# Tuning a nanobody against a phage tail assembly protein

The surface this nanobody covers on a phage tail assembly protein has three parts: a strand near the N-terminus, an acidic helix, and a proline-containing loop near the C-terminus. The binder's CDR2 meets the strand and helix, while CDR1, CDR3 and framework residues hold the loop.

Target: MPEKIVKLSRKYEFPGGDPFDEVRLRPPTYKEIFMDGIGEPRETHLVAGQPMVVTHYEAIDRHLINICQSPRYDALSALEAHDAIDVAEAVCDFFMRQPELHKPST

Starting nanobody: EVQLVESGGGVVQPGRSLRLSCAASGFTFSDYSMHWVRQAPGKGLEWIGNINTRRIISYNPSLKSLVTISRDDSTNTLYLQMNSLRAEDTAIYYCARDDPYDGELDYWGKGTLVTVSS

Here is the predicted structure of the unmutated complex.
Amino acid sequence: MPEKIVKLSRKYEFPGGDPFDEVRLRPPTYKEIFMDGIGEPRETHLVAGQPMVVTHYEAIDRHLINICQSPRYDALSALEAHDAIDVAEAVCDFFMRQPELHKPST
Amino acid sequence: EVQLVESGGGVVQPGRSLRLSCAASGFTFSDYSMHWVRQAPGKGLEWIGNINTRRIISYNPSLKSLVTISRDDSTNTLYLQMNSLRAEDTAIYYCARDDPYDGELDYWGKGTLVTVSS
Repeated sequence: MPEKIVKLSRKYEFPGGDPFDEVRLRPPTYKEIFMDGIGEPRETHLVAGQPMVVTHYEAIDRHLINICQSPRYDALSALEAHDAIDVAEAVCDFFMRQPELHKPST
Repeated sequence: EVQLVESGGGVVQPGRSLRLSCAASGFTFSDYSMHWVRQAPGKGLEWIGNINTRRIISYNPSLKSLVTISRDDSTNTLYLQMNSLRAEDTAIYYCARDDPYDGELDYWGKGTLVTVSS
């Protein structure tokens, strides 16, 4: 599972670190998901036959503590809301199934 | 009609850089994740990386130091920057669109040939 890079909308500063304009995340591990019990950050439930998506922001944050490679995790507190949501989406994206490669020559 | 057209391929010397483009038409480009895939002579398909609609980029770990993927939604164009090219990077390079509903790459370009040769 490859690392993910989130390009931010602007350059941010945080005390004790270099300025940054991207967030680099490593994949969550089996241990973090299951043994530590952080779980999936986003679930779909059927409520009266309709899909309902539930986003678990506490789980996202617990994953970020472990998987944020750069900047340091505490620097994420400087992010504006839309960039913070983009980072949250990248955490969720690790749990999406990757597309299979289909040959173009057929 | 969905179309993806790669360009920028050609013959380059080892150690040089090359930028590939993928021009998209016939769909709302900004709504789709896009991928780069290559196929070396006599080999299978190798995934290079992707960029989604929210500026999230993933790279094949074996290639991450050599490639940069970007997109320009205002011109409907996907880019692949390749640096420090080696003979083993000789391949046909394809761009492909991610189908969010079935987990497959549903449309592919015809490819552009990159040959790295002394």

All structures and changes in binding here are computed predictions, with nothing measured. Numbering is sequential along each chain rather than by an antibody scheme. Every round makes substitutions in the incumbent, the best binder so far.

Round 1. N52→R/R55→G replaces an asparagine that grazes target D93 and an arginine that hydrogen-bonds to target K7 and forms salt bridges with D83 and D86. Predicted binding is reduced. The variant has no reliable modelled placement; lost charge pairing or crowding at position 52 could be responsible.

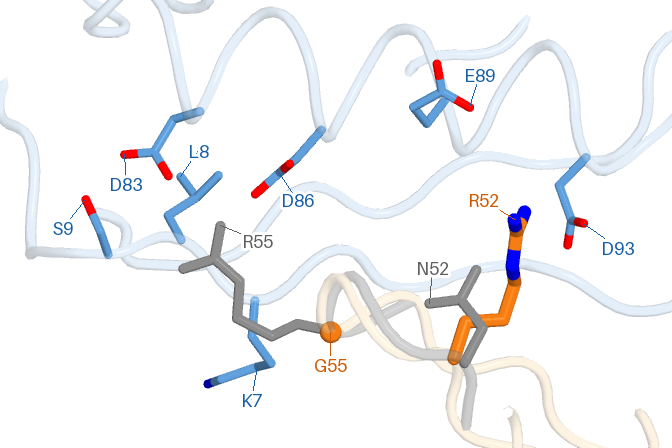
N52→R and R55→G near target K7, D83, D86 and D93, with old side chains gray, new ones orange and target residues blue. Dashes in these pictures mark polar contacts in a single prediction; the text goes by what most predictions agree on, which may be fewer bonds.

Round 2. R54→M/L105→I changes an arginine that pairs with target D86 and rests against E89, and a leucine lying on target P99. The pair is predicted to be severely damaging. No convincing binding arrangement emerges, perhaps because methionine cannot form the salt bridge or isoleucine's branching fits the loop poorly.

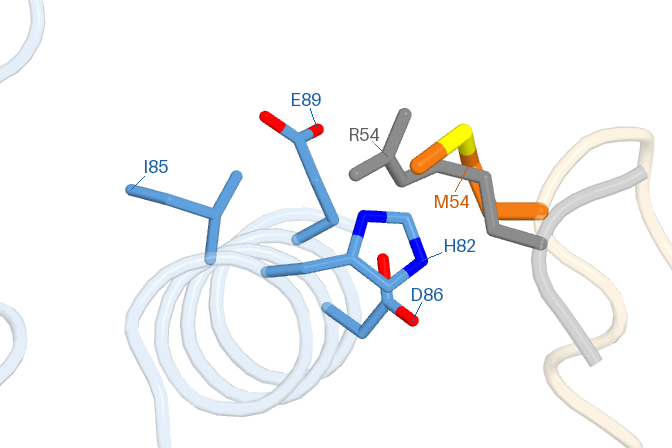
R54→M beside target I85, D86 and E89.

Round 3. R55→W/Y59→L alters the arginine linked to target K7, D83 and D86, and a tyrosine touching target I5. Predicted binding is essentially unchanged, so the incumbent stays. W55 only brushes I5 and K7, while L59 keeps the I5 contact and adds a backbone hydrogen bond with target E3. Either that compensates, or R55 contributes less than its contacts suggest.

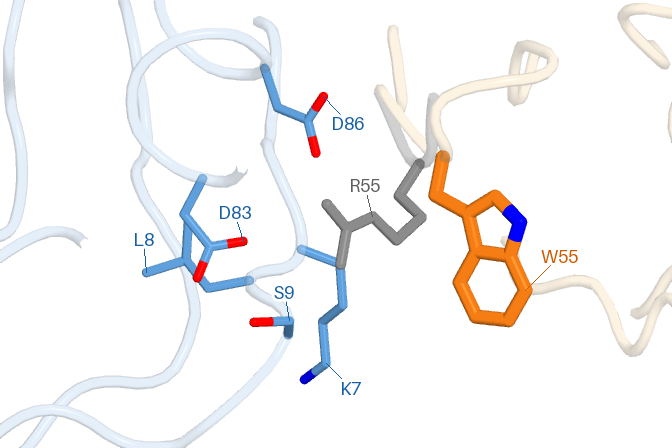
R55→W beside target K7, D83 and D86.

Round 4. S58→G/L105→Y replaces a serine that touches target P2 and hydrogen-bonds to K4, along with the leucine on target P99. Predicted affinity decreases sharply. The new contacts are uncertain, but glycine lacks serine's hydroxyl, and tyrosine may be too large for the loop.

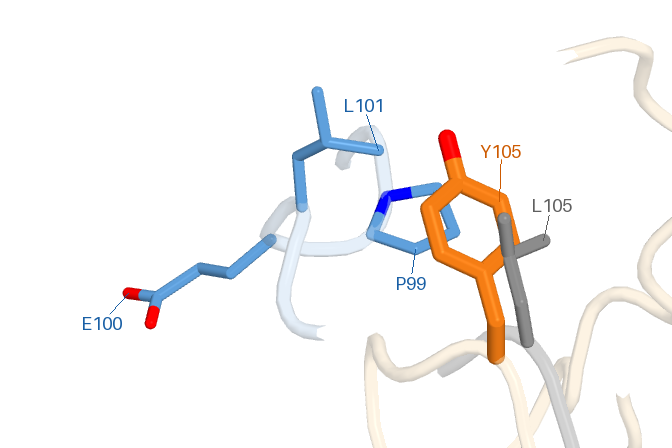
L105→Y beside target P99, E100 and L101.

Round 5. S58→H changes only the serine next to target P2 and K4. The predicted effect is negative. The binder cannot be placed with confidence, and a plausible reason is that a ring does not fit where the small hydroxyl sits.

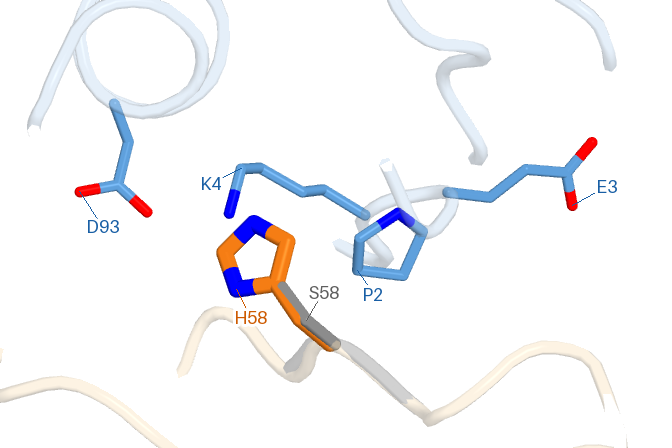
S58→H, laid onto the earlier design's pose, near target P2, E3 and K4.

Round 6. T53→H/G103→E swaps a threonine with no persistent target contact and a glycine whose backbone hydrogen-bonds to target E100. Predicted binding is improved, and this becomes the incumbent. H53 still has no steady partner, while E103 keeps the backbone bond and leans on target R97. An acid near that arginine may help, though neither substitution is tested alone.

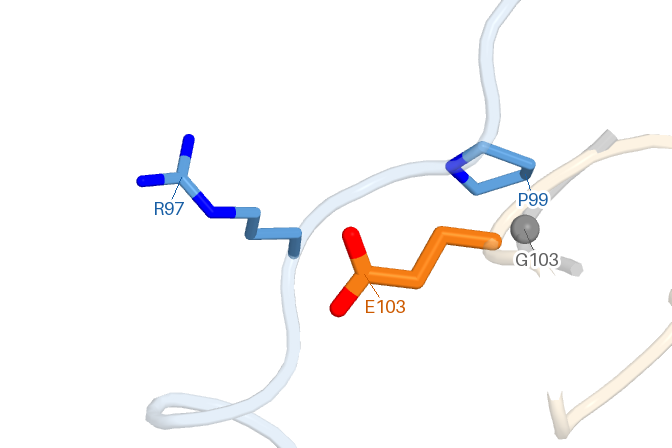
G103→E beside target R97 and P99.

Round 7. S58→T adds a methyl group to the serine contacting target P2 and K4. Predicted affinity decreases. Threonine retains both contacts and also presses against K4, so the contacts do not explain the loss.

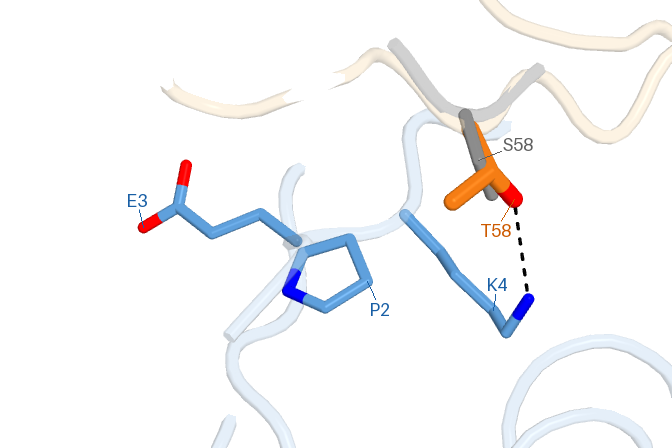
S58→T beside target P2, E3 and K4.

Round 8. S58→T/D99→S combines the same substitution beside target P2 and K4 with removal of a binder aspartate that has no lasting target contact. Together they are predicted to be damaging. T58 behaves as before and S99 finds no partner, so the threonine may be explanation enough.

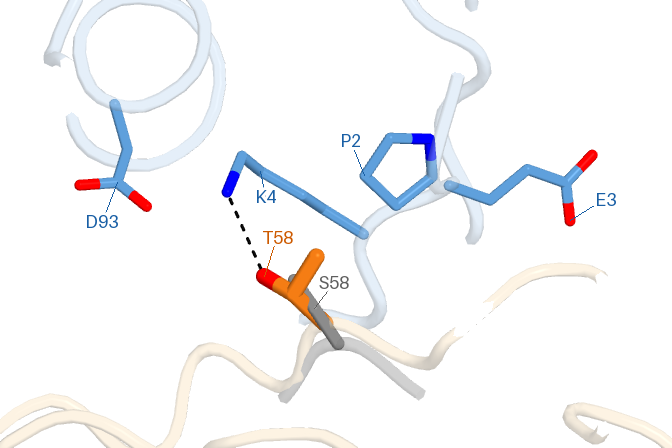
S58→T with target P2, K4 and D93.

Round 9. H35→Y/I57→W enlarges a histidine resting on target P99 and an isoleucine that touches target K7 and shares a backbone hydrogen bond with I5. The predicted effect is strongly negative. No trustworthy pose results; either larger ring might disrupt the close fit.

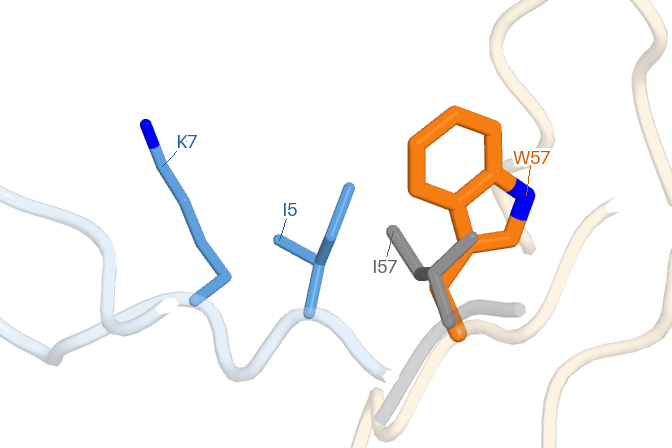
I57→W beside target I5 and K7.

Round 10. D98→Q replaces an aspartate that just reaches target P99. Predicted affinity increases, and the substitution is carried forward. Q98 touches P99 just as lightly, but binder E104 gains a hydrogen bond to the backbone of target E100, while binder E103 releases R97 and E100. Removing a charge may let the acidic CDR3 settle more favorably.

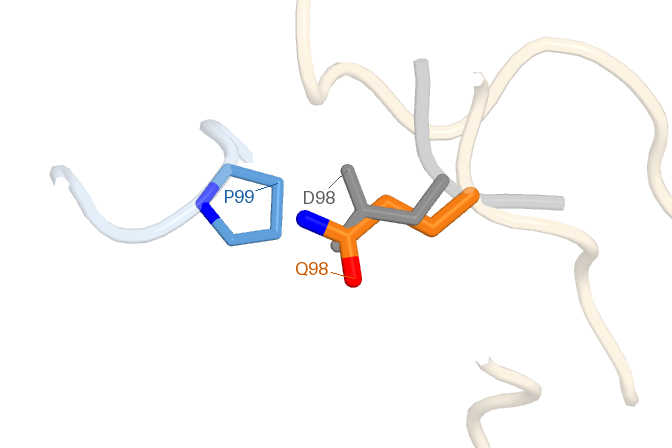
D98→Q beside target P99.

Round 11. R54→Y/R55→I removes both arginines facing the helix, the first contacting target D86 and E89, the second K7, D83 and D86. Predicted binding is reduced. Y54 still touches E89 and I55 keeps the backbone bond with K7, but the salt bridges disappear, as does a hydrogen bond from binder N52 to target D93. The acidic helix probably prefers a positive partner.

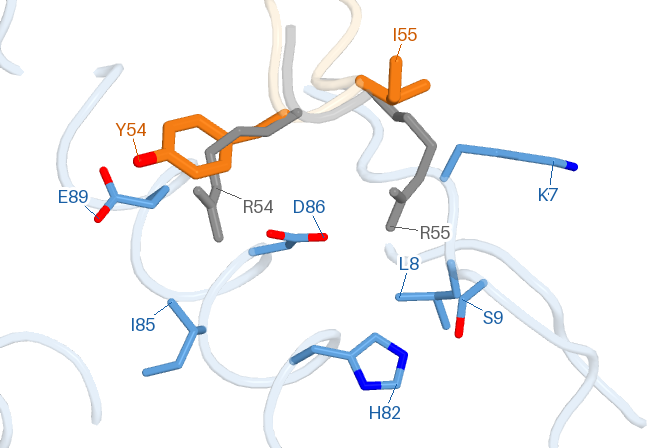
R54→Y and R55→I near target K7, D86 and E89.

Round 12. H35→M/R55→F exchanges the histidine on target P99 and the arginine reaching target K7, D83 and D86. Predicted affinity decreases steeply. M35 stays against P99, but F55 merely skims the strand, without arginine's polar bonds, and binder E104 loses its bond to target E100. Since tryptophan at 55 is tolerated in round 3, the methionine may contribute, although both rounds involve paired substitutions.

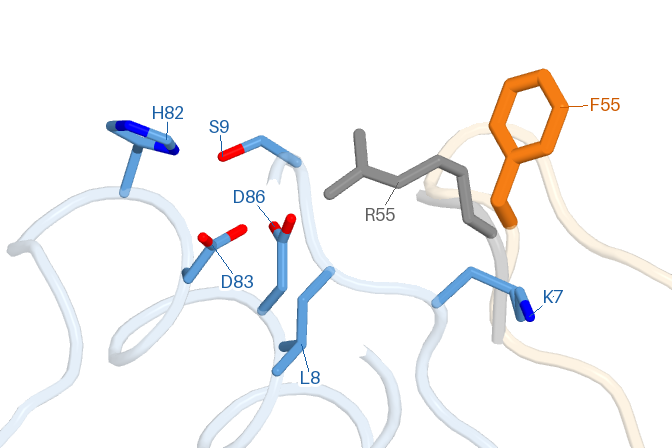
R55→F beside target K7, D83 and D86.

Round 13. S58→T/Q98→E alters the serine at target P2 and K4 and the glutamine grazing target P99. The predicted effect is negative. T58 adds packing against K4 and E98 sits closer against P99, yet binder N52 and E104 lose their hydrogen bonds to target D93 and E100. Both the threonine and the restored negative charge could be costly.

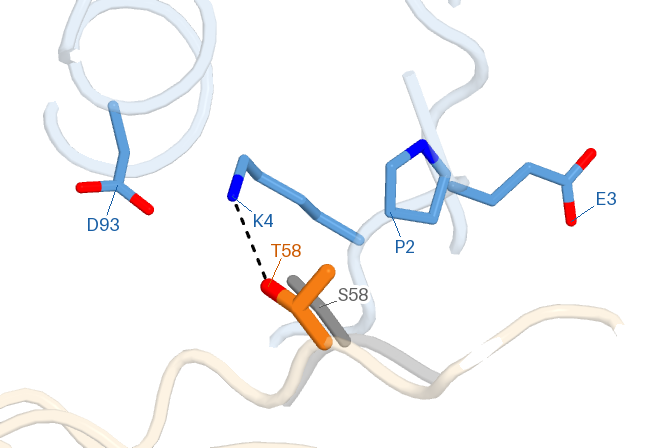
S58→T near target P2, E3, K4 and D93.

Round 14. N52→S/D102→G shrinks an asparagine hydrogen-bonded to target D93 and an aspartate without a steady partner. The combination is predicted to be advantageous and becomes the incumbent. S52 gives up the D93 bond, G102 lightly brushes target R97, Q98 and P99, and the bond to target E100 passes from binder E104 back to E103. A less acidic, more flexible CDR3 may fit better, but the substitutions cannot be credited separately.

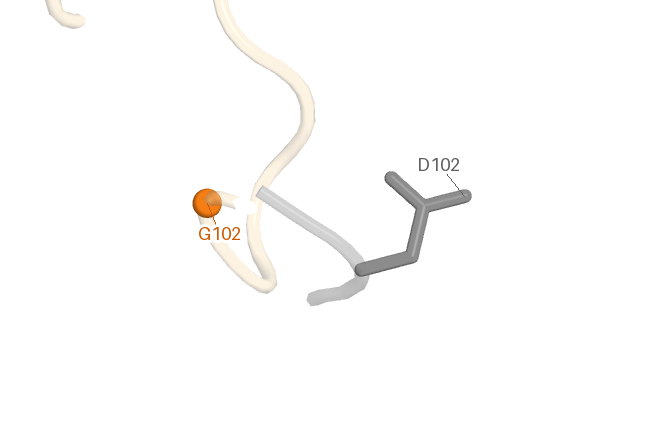
D102→G, with the old binder laid onto the new pose and no target residue close enough to draw.

Round 15. R55→H replaces an arginine that, in this incumbent, retains only a backbone hydrogen bond with target K7. It is predicted to be tolerated, with little change, and the incumbent stays. H55 makes only glancing contact with target I5, V6 and K7, suggesting that arginine contributes little in this setting.

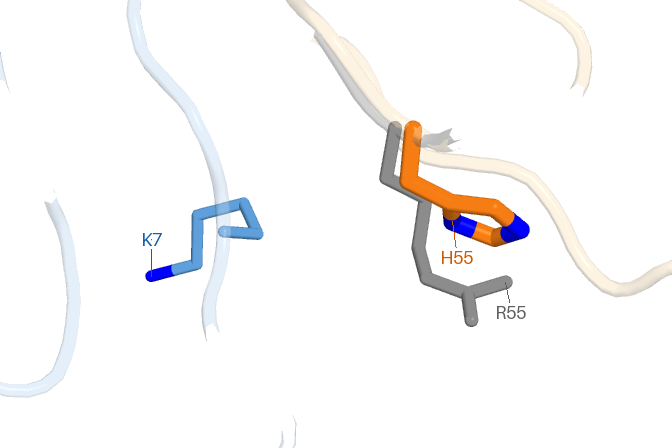
R55→H beside target K7.

Round 16. S58→E/E103→D changes the serine, now touching target P2 and hydrogen-bonding to E3 and K4, and the glutamate whose backbone bonds to target E100. Predicted binding is reduced. D103 keeps its backbone bond, while E58 forms a salt bridge with K4 but loses the E3 bond. The new charge pair may not repay the loss of serine's compact fit.

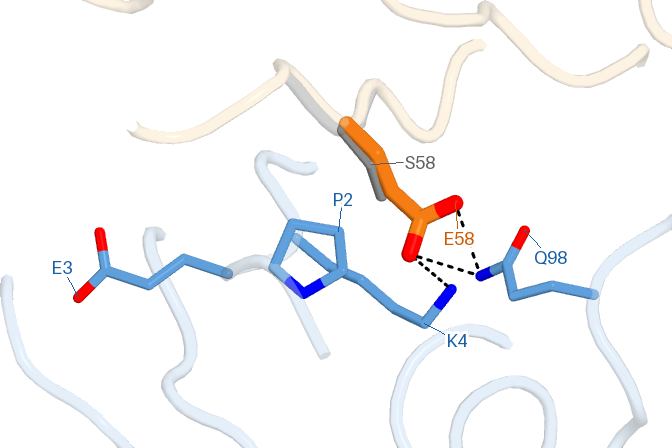
S58→E beside target P2, E3, K4 and Q98.

The best design is the incumbent from round 14, carrying N52→S/T53→H/D98→Q/D102→G/G103→E. Its predicted binding is greatly improved over the start, with moderate confidence in the modelled interface.

Final nanobody: EVQLVESGGGVVQPGRSLRLSCAASGFTFSDYSMHWVRQAPGKGLEWIGNISHRRIISYNPSLKSLVTISRDDSTNTLYLQMNSLRAEDTAIYYCARQDPYGEELDYWGKGTLVTVSS

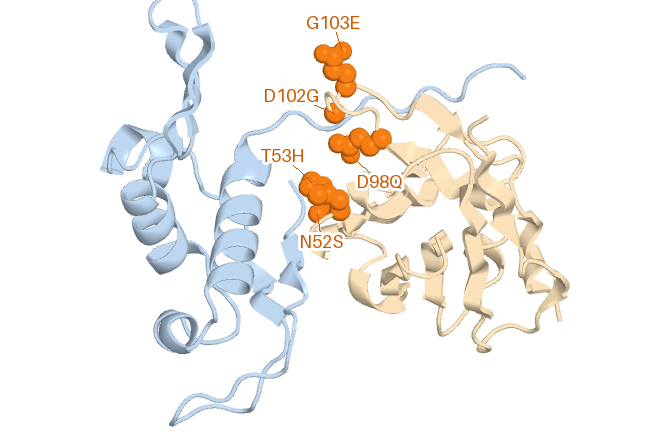
The whole final complex, with the target pale blue, the binder pale orange and side chains that differ from the start as orange spheres.

Along the target's strand, the predictions favor backbone pairing from binder I57 to target I5, flanked by packing from binder I56 and Y59. Position 58 prefers a small hydroxyl: every variant lacking its serine fares worse, even with threonine. At the acidic helix they favor a positive side chain, with binder R54 pairing with target D86, although R54 is never changed alone. Position 55 is more permissive.

At the loop, the modelled interface rests on binder H35, L45, W47, L105 and W108, whose rings and aliphatic side chains cover the stretch from target P99 to P104. Variants altering H35 or L105 fare much worse, though always alongside another substitution. The predictions favor neutral glutamine at binder 98, perhaps glycine at 102, and a CDR3 hydrogen bond to the backbone of target E100. They argue against enlarging position 58, placing an acid at 98, or removing both arginines that face the helix.